Researcher: A lone tryptophan sits among the strand residues of this site on large ribosomal subunit protein bL21 from Chloroflexota.

The target sequence is: MEKTTGSVVFQIGSKQYKADVGDLIQVELMHADVGDSVDIPQVLMVTADNKVWLGDPFVDGAQVKADVDSHGKHKKLIVFKYKNKTRYRRKQGHRQNYTALRIKEIVTPV

The starting nanobody is: EVQLVESGGGLVQPGGSLRLSCAASGFTSKIYLMAWFRQAPGKEREGVSGIISADGRTYYADSVKGRFTISSDNAKNTVYLQMNSLRPEDTAVYYCARADRGVFDINDFSGAQYWGKGTLVTVSS

This is the structural model for those sequences.
């Protein structure tokens, strides 16, 4: 199985990201569950198979397929762990700062 | 109106160095491919090196790998080709080319939309 060398620039919201297949990247928070697959249709550029597709602004027929690996937050969670029936409280903020996506596939136009 | 202007060509002895510049003006796209081509007398035009604006990925013809370096200065809208260890067979007119959209083959950059007029590089004793 060949190791892919393809790369992509894609847009989520107002931000652009670059990645290769297999990368784990942090993007602005997405409303998807960990373990879900997502399709990202706003592709600005893709390089694969000795070709470069450049969009105006998006490459028609291209998409990025990724898995949601995790969500993270800017501020540090303070977790108090004490032995023997101590109170444990994880403060859950509703302000999540990023989603980590594992890039699984770059779909190029036919 | 868009324009590509090459500069930096000249006469240099074998083993010497030159830096070519390609100044772009009038372009609005931030995602593009820039490439250097060359054409020696009696030969077909060939791709030398390319750079993709979005990820900074660079490409080189086998004949120039390790000797030529492509780079960009976004503040100046300029792409450079640093040519080191020059050989007589590097003698050619060097052209800057650009693409803003579409599909292009990395090996020859067929489909480039904009071309400069070229700058002559002569490598001779």
């Amino acid at each position: 199985m060949e190791k892919t060398t393809g790369s992509v620039v894609f847009q989520i919201g107002s931000k652009q990201y670059k990645a290769d297949v297999g990368d784990l990247i942090q993007v602005e928070l997405m409303h998807a569950d960990v373990g879900d697959s997502v399709d990202i249709p706003q592709v600005l550029m893709v390089t694969a198979d000795n070709k470069v597709w450049l969009g105006d602004p998006f490459v028609d027929g291209a998409q990025v397929k990724a898995d949601v690996d995790s969500h993270g937050k800017h501020k540090k969670l303070i977790v108090f762990k004490y032995k023997n029936k101590t109170r444990y409280r994880r403060k859950q903020g509703h302000r999540q700062n990023y989603t980590a996506l594992r890039i699984k596939e770059i779909v190029t136009p036919v | 109106e868009v324009q590509l202007v090459e500069s930096g060509g000249g006469l240099v002895q074998p083993g010497g160095s030159l830096r070519l510049s390609c100044a772009a003006s009038g372009f609005t796209s931030k995602i593009y491919l820039m490439a250097w081509f060359r054409q020696a007398p009696g030969k077909e035009r060939e791709g030398v090196s390319g750079i993709i604006s979005a990820d900074g990925r660079t490409y080189y013809a086998d004949s120039v790998k390790g000797r030529f370096t492509i780079s960009s200065d976004n503040a100046k809208n300029t792409v450079y080709l640093q040519m080191n260890s020059l050989r007589p067979e590097d003698t050619a007119v060097y052209y800057c080319a650009r693409a803003d959209r579409g599909v292009f083959d990395i090996n020859d950059f067929s489909g480039a939309q904009y071309w400069g007029k070229g700058t002559l590089v002569t490598v001779s004793s």

With each chain numbered sequentially, how do they meet?

Modeller: All structures and outcomes here are computed, and none has been checked by experiment. In the binder's CDR3, Gly102, Phe104 and Ile106 form backbone hydrogen bonds with target Leu54, Val52 and Asn50, while Val103 rests against that tryptophan, Trp53. Binder Ile31, Leu33 and Ile52 cover a hydrophobic patch of target Leu44, Met45 and Val52. Each round is compared with the parent, the best design so far.

Researcher: What do p.Gly102Leu and p.Val103Thr do in CDR3?

Modeller: They give a large predicted loss. The parent's Gly102 bonds to target Leu54 and its Val103 lies against target Lys51 and Trp53, but the variant cannot be placed reliably. Leucine may crowd the backbone pairing, or polar threonine may suit the tryptophan poorly.

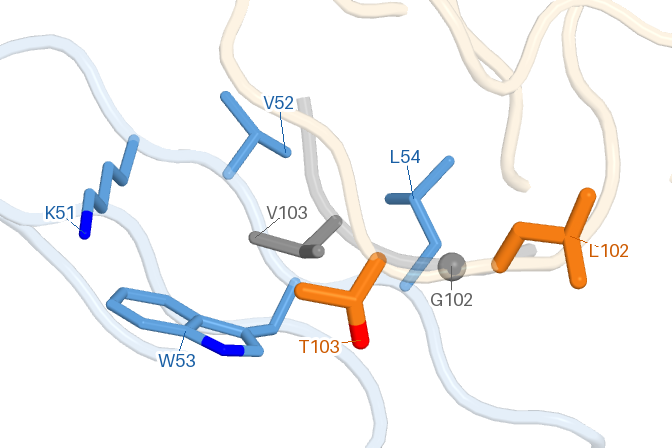
Mutations p.Gly102Leu and p.Val103Thr near target Trp53 and Leu54, with old side chains gray, new ones orange and target residues blue. The close-ups each come from a single predicted structure, whose polar contacts are dashed; some don't hold up in repeat predictions, and the text doesn't count them.

Researcher: And p.Arg57Ser in CDR2 with p.Arg101Asn in CDR3?

Modeller: Predicted binding is essentially unchanged. Serine gives up the salt bridge to target Asp20, while asparagine keeps arginine's contact with target Asp56. Neither positive charge seems essential.

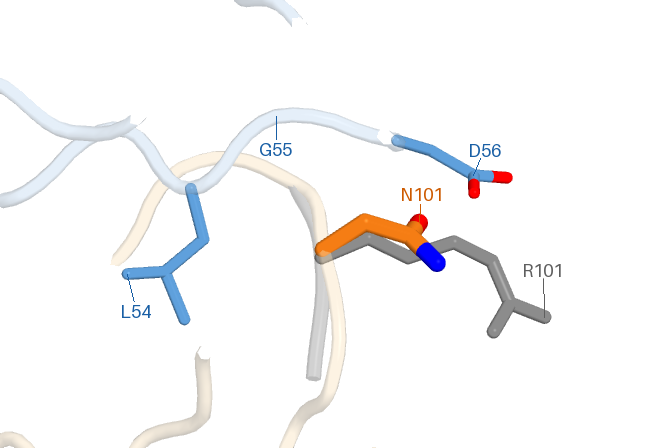
Mutation p.Arg101Asn beside target Gly55 and Asp56.

Researcher: What if p.Arg57Ser comes with p.Ile52Val, also in CDR2?

Modeller: Affinity is expected to stay about the same. The shorter valine still reaches target Met45 and Val52. Serine drops the salt bridge and only grazes target Ser7, while binder Asp55 gains contact with target Lys18.

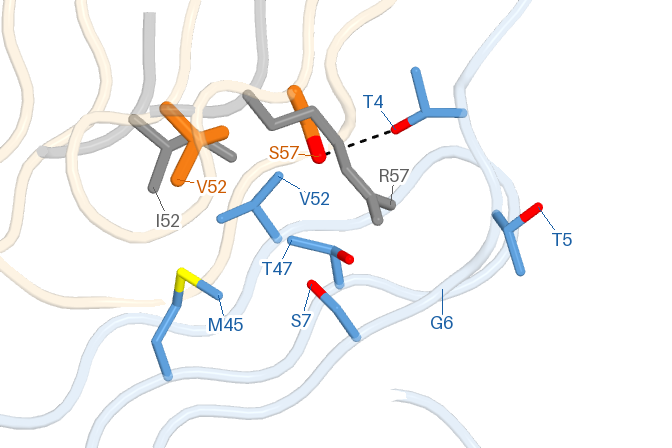
Mutations p.Ile52Val and p.Arg57Ser with target Ser7, Met45 and Val52.

Researcher: How about p.Ala54Phe in CDR2 and p.Asp105Thr in CDR3?

Modeller: The pair is predicted to be neutral. Phenylalanine settles against target Val9 and Lys18, which alanine hardly reaches, but binder Val103 loses target Lys51, perhaps offsetting that. Binder position 105 remains peripheral.

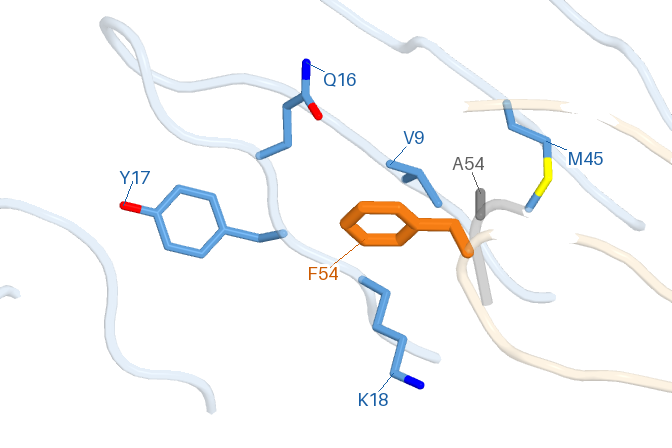
Mutation p.Ala54Phe near target Val9, Lys18 and Met45.

Researcher: What follows from p.Ile31Val in CDR1 with p.Asp105Ala?

Modeller: No real change in affinity is expected. Valine keeps target Met45 but loses Leu44, and alanine stays marginal. The backbone of binder Ala54 gains a hydrogen bond to target Lys18, while links to target Ser7, Asp20 and Lys51 disappear, suggesting they are replaceable.

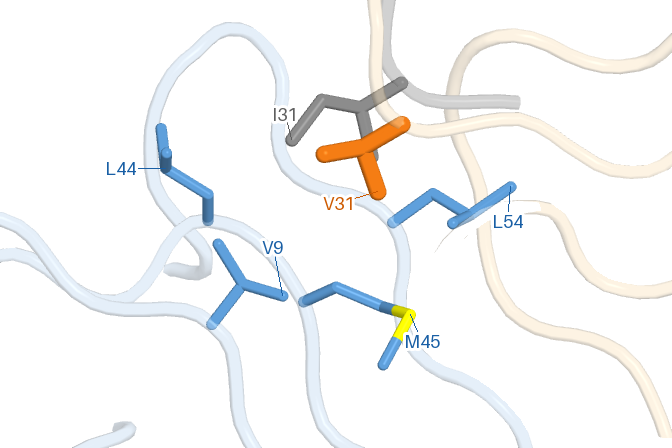
Mutation p.Ile31Val beside target Leu44 and Met45.

Researcher: And p.Ala99Ile with p.Val103Ile, both in CDR3?

Modeller: Predicted binding holds level. Binder Ile99 leans on target Leu54, which alanine only skims, and Ile103 keeps valine's contacts with target Lys51 and Trp53. The extra hydrocarbon fits without evident benefit.

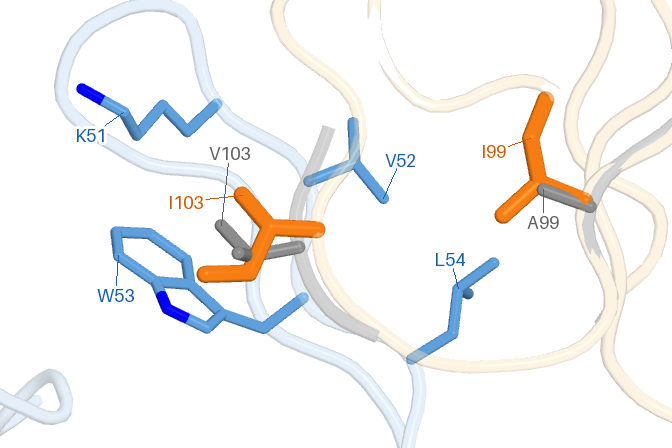
Mutations p.Ala99Ile and p.Val103Ile with target Lys51, Trp53 and Leu54.

Researcher: What about p.Tyr32Val in CDR1 with p.Gly102Phe?

Modeller: This is expected to be a far weaker binder, with no dependable bound structure. The parent's Tyr32 only brushes target Leu54, whereas its Gly102 bonds to that backbone. Losing glycine's compactness and flexibility is the likelier cause, though neither mutation is isolated.

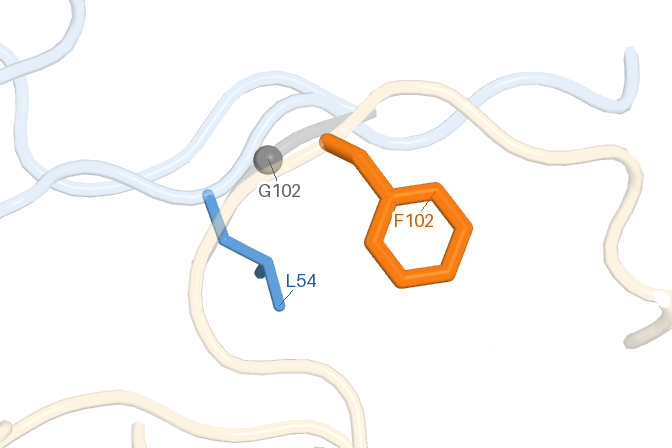
Mutation p.Gly102Phe beside target Leu54.

Researcher: How do p.Ala99Trp and p.Asp100Phe fare in CDR3?

Modeller: They are predicted to impair binding. Like the residues they replace, both hardly reach the target around Leu54, and binder Arg57 loses its salt bridge to target Asp20. The rings may disturb the loop while adding no useful packing.

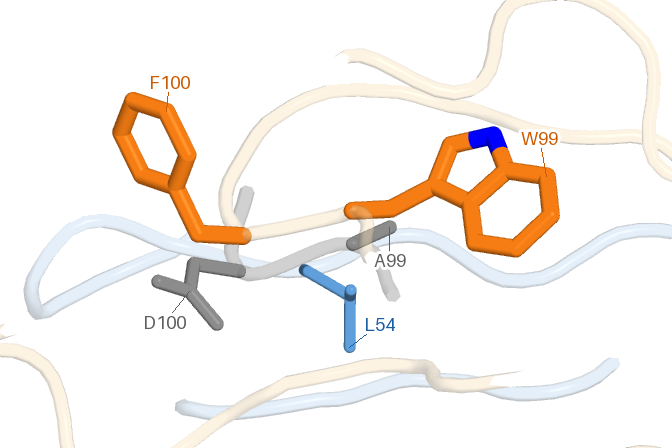
Mutations p.Ala99Trp and p.Asp100Phe near target Leu54.

Researcher: And p.Gly102Phe with p.Ile106Arg, further along CDR3?

Modeller: The predicted loss is large, and no trustworthy complex emerges. Both parent residues make backbone bonds, to target Leu54 and Asn50 respectively, so either end of the pairing could be disrupted.

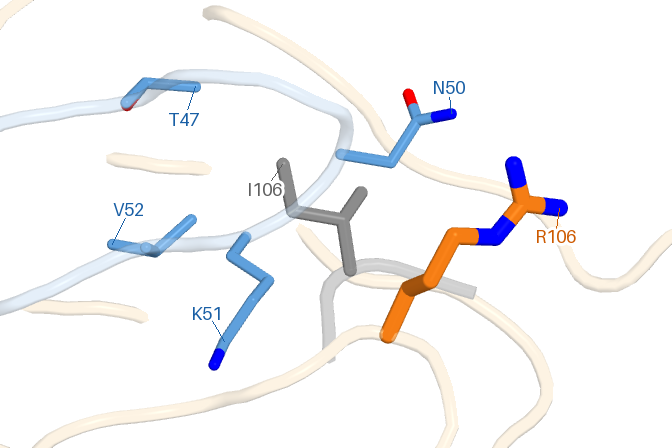
Mutation p.Ile106Arg near target Asn50 and Val52.

Researcher: What happens with p.Leu33Pro, p.Ile52Leu and p.Arg101Lys, one in each CDR?

Modeller: They are expected to reduce affinity sharply. The original residues touch target Val52, Met45 and Asp56 between them; the variant's placement is uncertain. Proline restricts the backbone and lacks an amide hydrogen, making it a plausible culprit beside two conservative swaps.

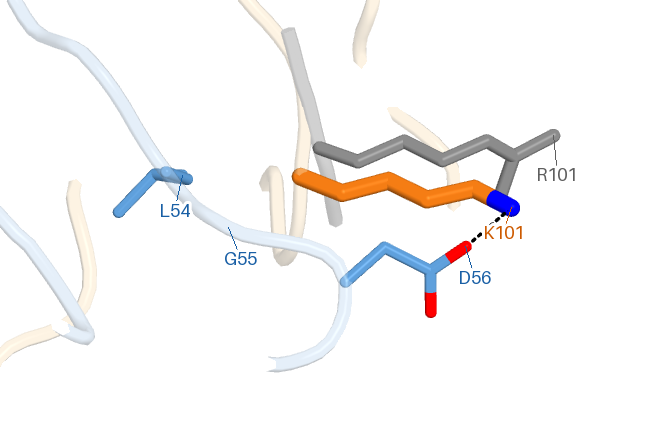
Mutation p.Arg101Lys beside target Gly55 and Asp56.

Researcher: And p.Leu33Glu, p.Ile52Trp and p.Ile106Arg together?

Modeller: That combination is predicted to impair binding severely, leaving no reliable contacts to read. The parent's Leu33 and Ile52 cover target Val52, and its Ile106 meets target Asn50. Two charges and a bulky ring probably fit poorly where aliphatic side chains sat.

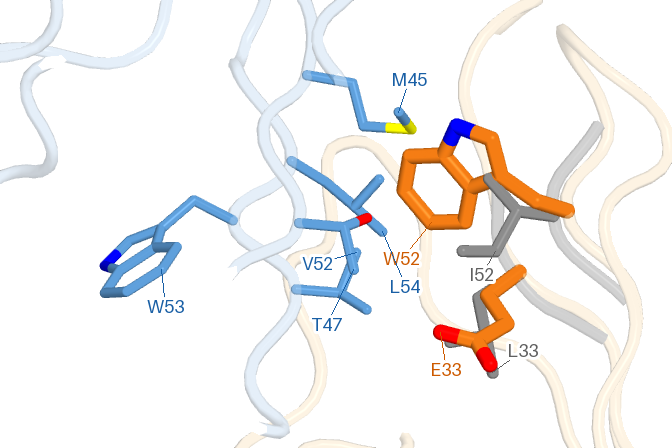
Mutations p.Leu33Glu and p.Ile52Trp, overlaid on the parent's pose, near target Met45 and Val52.

Researcher: What of p.Ala99Gln, p.Val103Ile and p.Ile106Leu in CDR3?

Modeller: The variant is expected to be a weaker binder. Glutamine makes fuller contact with target Leu54, leucine preserves the bond and packing at target Asn50, and binder Ile103 keeps target Trp53 but loses Lys51. That contact also vanishes in neutral rounds, so the contacts don't clearly explain this result.

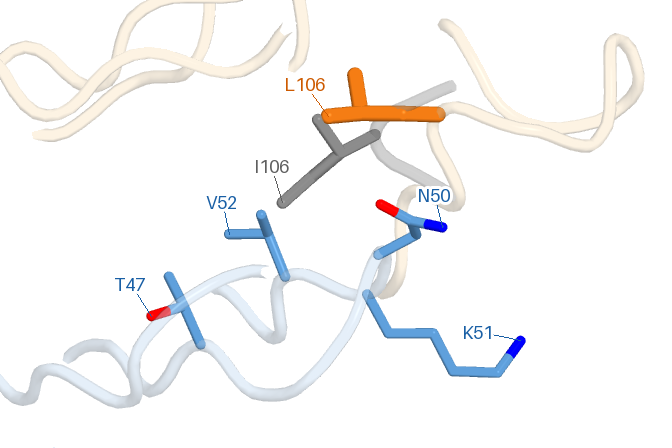
Mutation p.Ile106Leu beside target Asn50 and Lys51.

Researcher: How about p.Arg57Thr, p.Arg101Leu and p.Gly102Leu?

Modeller: They bring a large predicted loss. The parent's contacts with target Asp20, Asp56 and Leu54 give way to an uncertain arrangement. Both arginines tolerate other replacements, so suspicion again falls on losing the glycine.

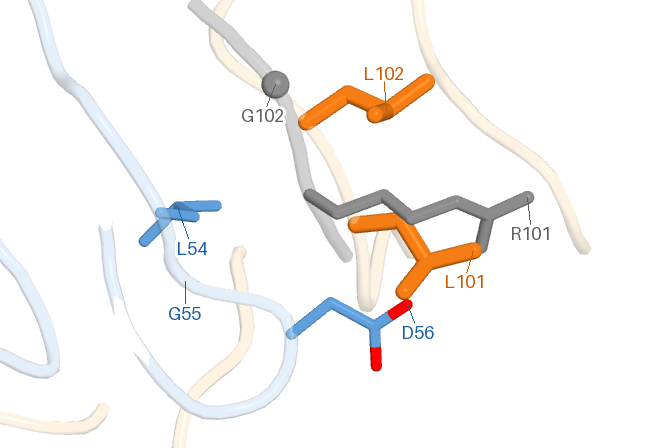
Mutations p.Arg101Leu and p.Gly102Leu with target Leu54 and Asp56.

Researcher: And p.Ile52Val with p.Ile106Thr?

Modeller: These are expected to enhance affinity, and both carry forward into a new parent. Threonine keeps isoleucine's backbone bond and packing at target Asn50, adds hydrogen bonds to the backbone of target Asp49 and Asn50, and touches Lys51. Its hydroxyl seems well suited to this polar turn. Valine retains target Met45 and Val52 and adds Thr47.

Elsewhere, binder Ala54 and Asp55 gain hydrogen bonds to target Lys18 and Thr47, and binder Arg57 switches its salt bridge from target Asp20 to Asp49. Since p.Ile52Val appears in an earlier neutral pair, threonine is the likelier contributor, though it is never tried alone.

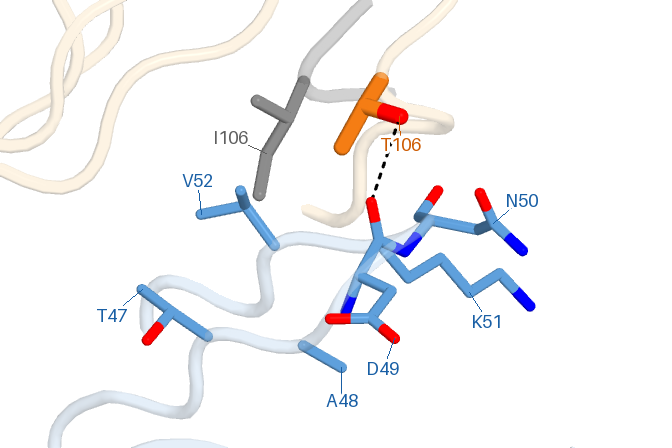
Mutation p.Ile106Thr near target Asp49, Asn50 and Lys51.

Researcher: From that parent, what do p.Ala54Ile in CDR2 and p.Arg101Gly and p.Phe104Val in CDR3 do?

Modeller: They give a predicted gain, and all three join the parent. Alanine touched target Met45 and bonded to Lys18 through its backbone; isoleucine spans target Val9, Leu44 and Met45, plausibly a better hydrophobic fit. Glycine gives up arginine's contact with target Asp56, while valine preserves phenylalanine's backbone bond to target Val52.

Binder Ile31 also shifts from target Met45 to Leu54 and Pro57, and binder Arg57 takes over from binder Val52 and Asp55 at target Thr47. No single mutation can claim the credit.

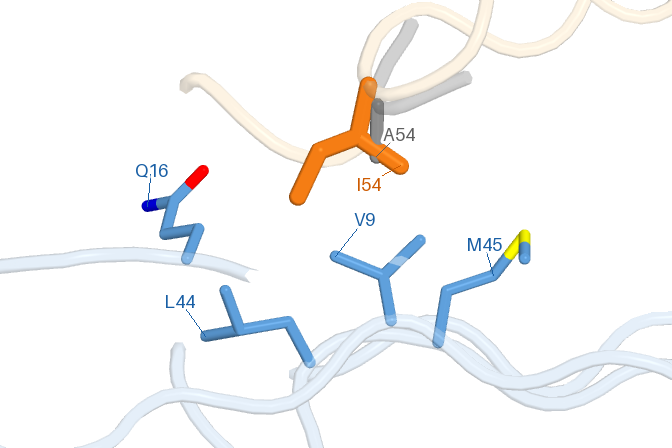
Mutation p.Ala54Ile, with the old binder overlaid on the new pose, near target Val9, Leu44 and Met45.

Researcher: What about p.Leu33Ile with p.Arg57Tyr?

Modeller: They are expected to reduce affinity, so the parent stays. Binder Arg57 now hydrogen-bonds to target Ser7 and lies against Thr47, despite sitting near the positive target Lys18. Tyrosine meets target Lys3 instead. Isoleucine firms up a faint contact with target Leu54, and binder Asp55 gains a salt bridge to target Lys18, but these apparently fail to compensate.

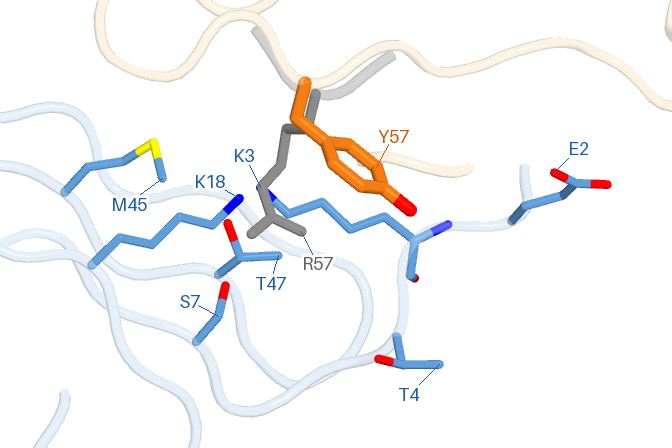
Mutation p.Arg57Tyr with target Lys3, Ser7, Lys18 and Thr47.

Researcher: And p.Leu33Met with p.Ala99Arg?

Modeller: Predicted affinity is much the same, and neither is kept. Both positions only skim target Leu54 before and after, which may explain why even a new charge matters little.

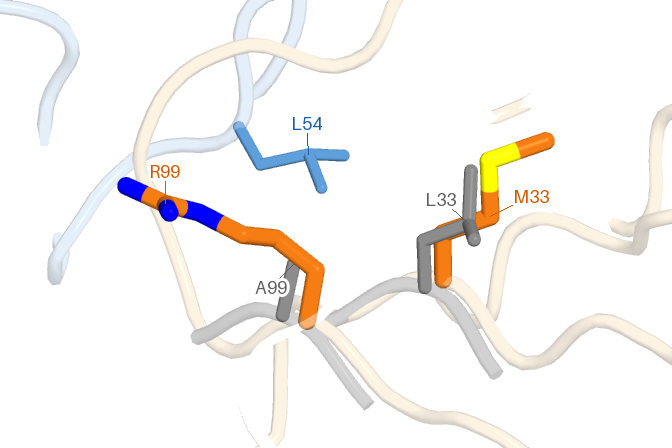
Mutations p.Leu33Met and p.Ala99Arg near target Leu54.

Researcher: Which design comes out best overall?

Modeller: The one carrying p.Ile52Val, p.Ala54Ile, p.Arg101Gly, p.Phe104Val and p.Ile106Thr. It is expected to be a far stronger binder than the start, though confidence in its modelled interface is moderate.

Its sequence is: EVQLVESGGGLVQPGGSLRLSCAASGFTSKIYLMAWFRQAPGKEREGVSGIVSIDGRTYYADSVKGRFTISSDNAKNTVYLQMNSLRPEDTAVYYCARADGGVVDTNDFSGAQYWGKGTLVTVSS

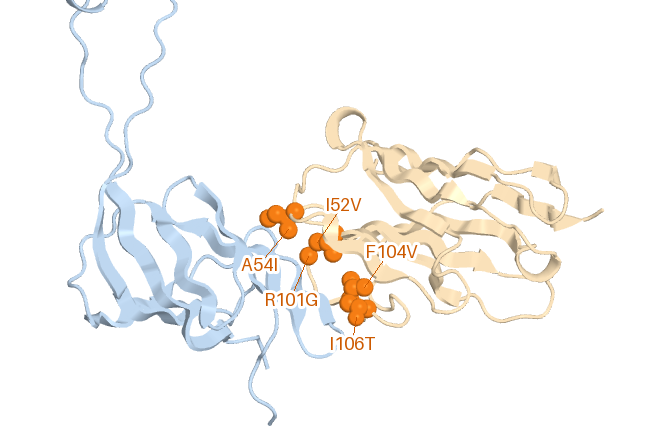
The final complex, with the target pale blue, the binder pale orange and side chains that differ from the start as orange spheres.

Researcher: So what does this target want from a binder?

Modeller: The predictions favor a CDR3 whose positions 102, 104 and 106 pair with the backbone of target Leu54, Val52 and Asn50. They favor glycine at 102, a branched hydrophobic residue at 103 against target Trp53, and threonine at 106 for the polar turn. Position 104 needs no aromatic ring, and 101 needs no charge.

Alongside, they favor aliphatic side chains: binder Ile54 over target Val9, Leu44 and Met45, binder Ile31 against target Leu44, Leu54 and Pro57, and binder Val52 against the target's own Val52. Binder Arg57 seems replaceable at first but worth keeping once it reaches target Ser7 and Thr47.

Above all, the predictions argue against bulky replacements for binder Gly102. They also disfavor proline or glutamate at 33, tryptophan at 52, arginine at 106 and paired aromatics at 99 and 100, although each warning rests on mutations made in combination.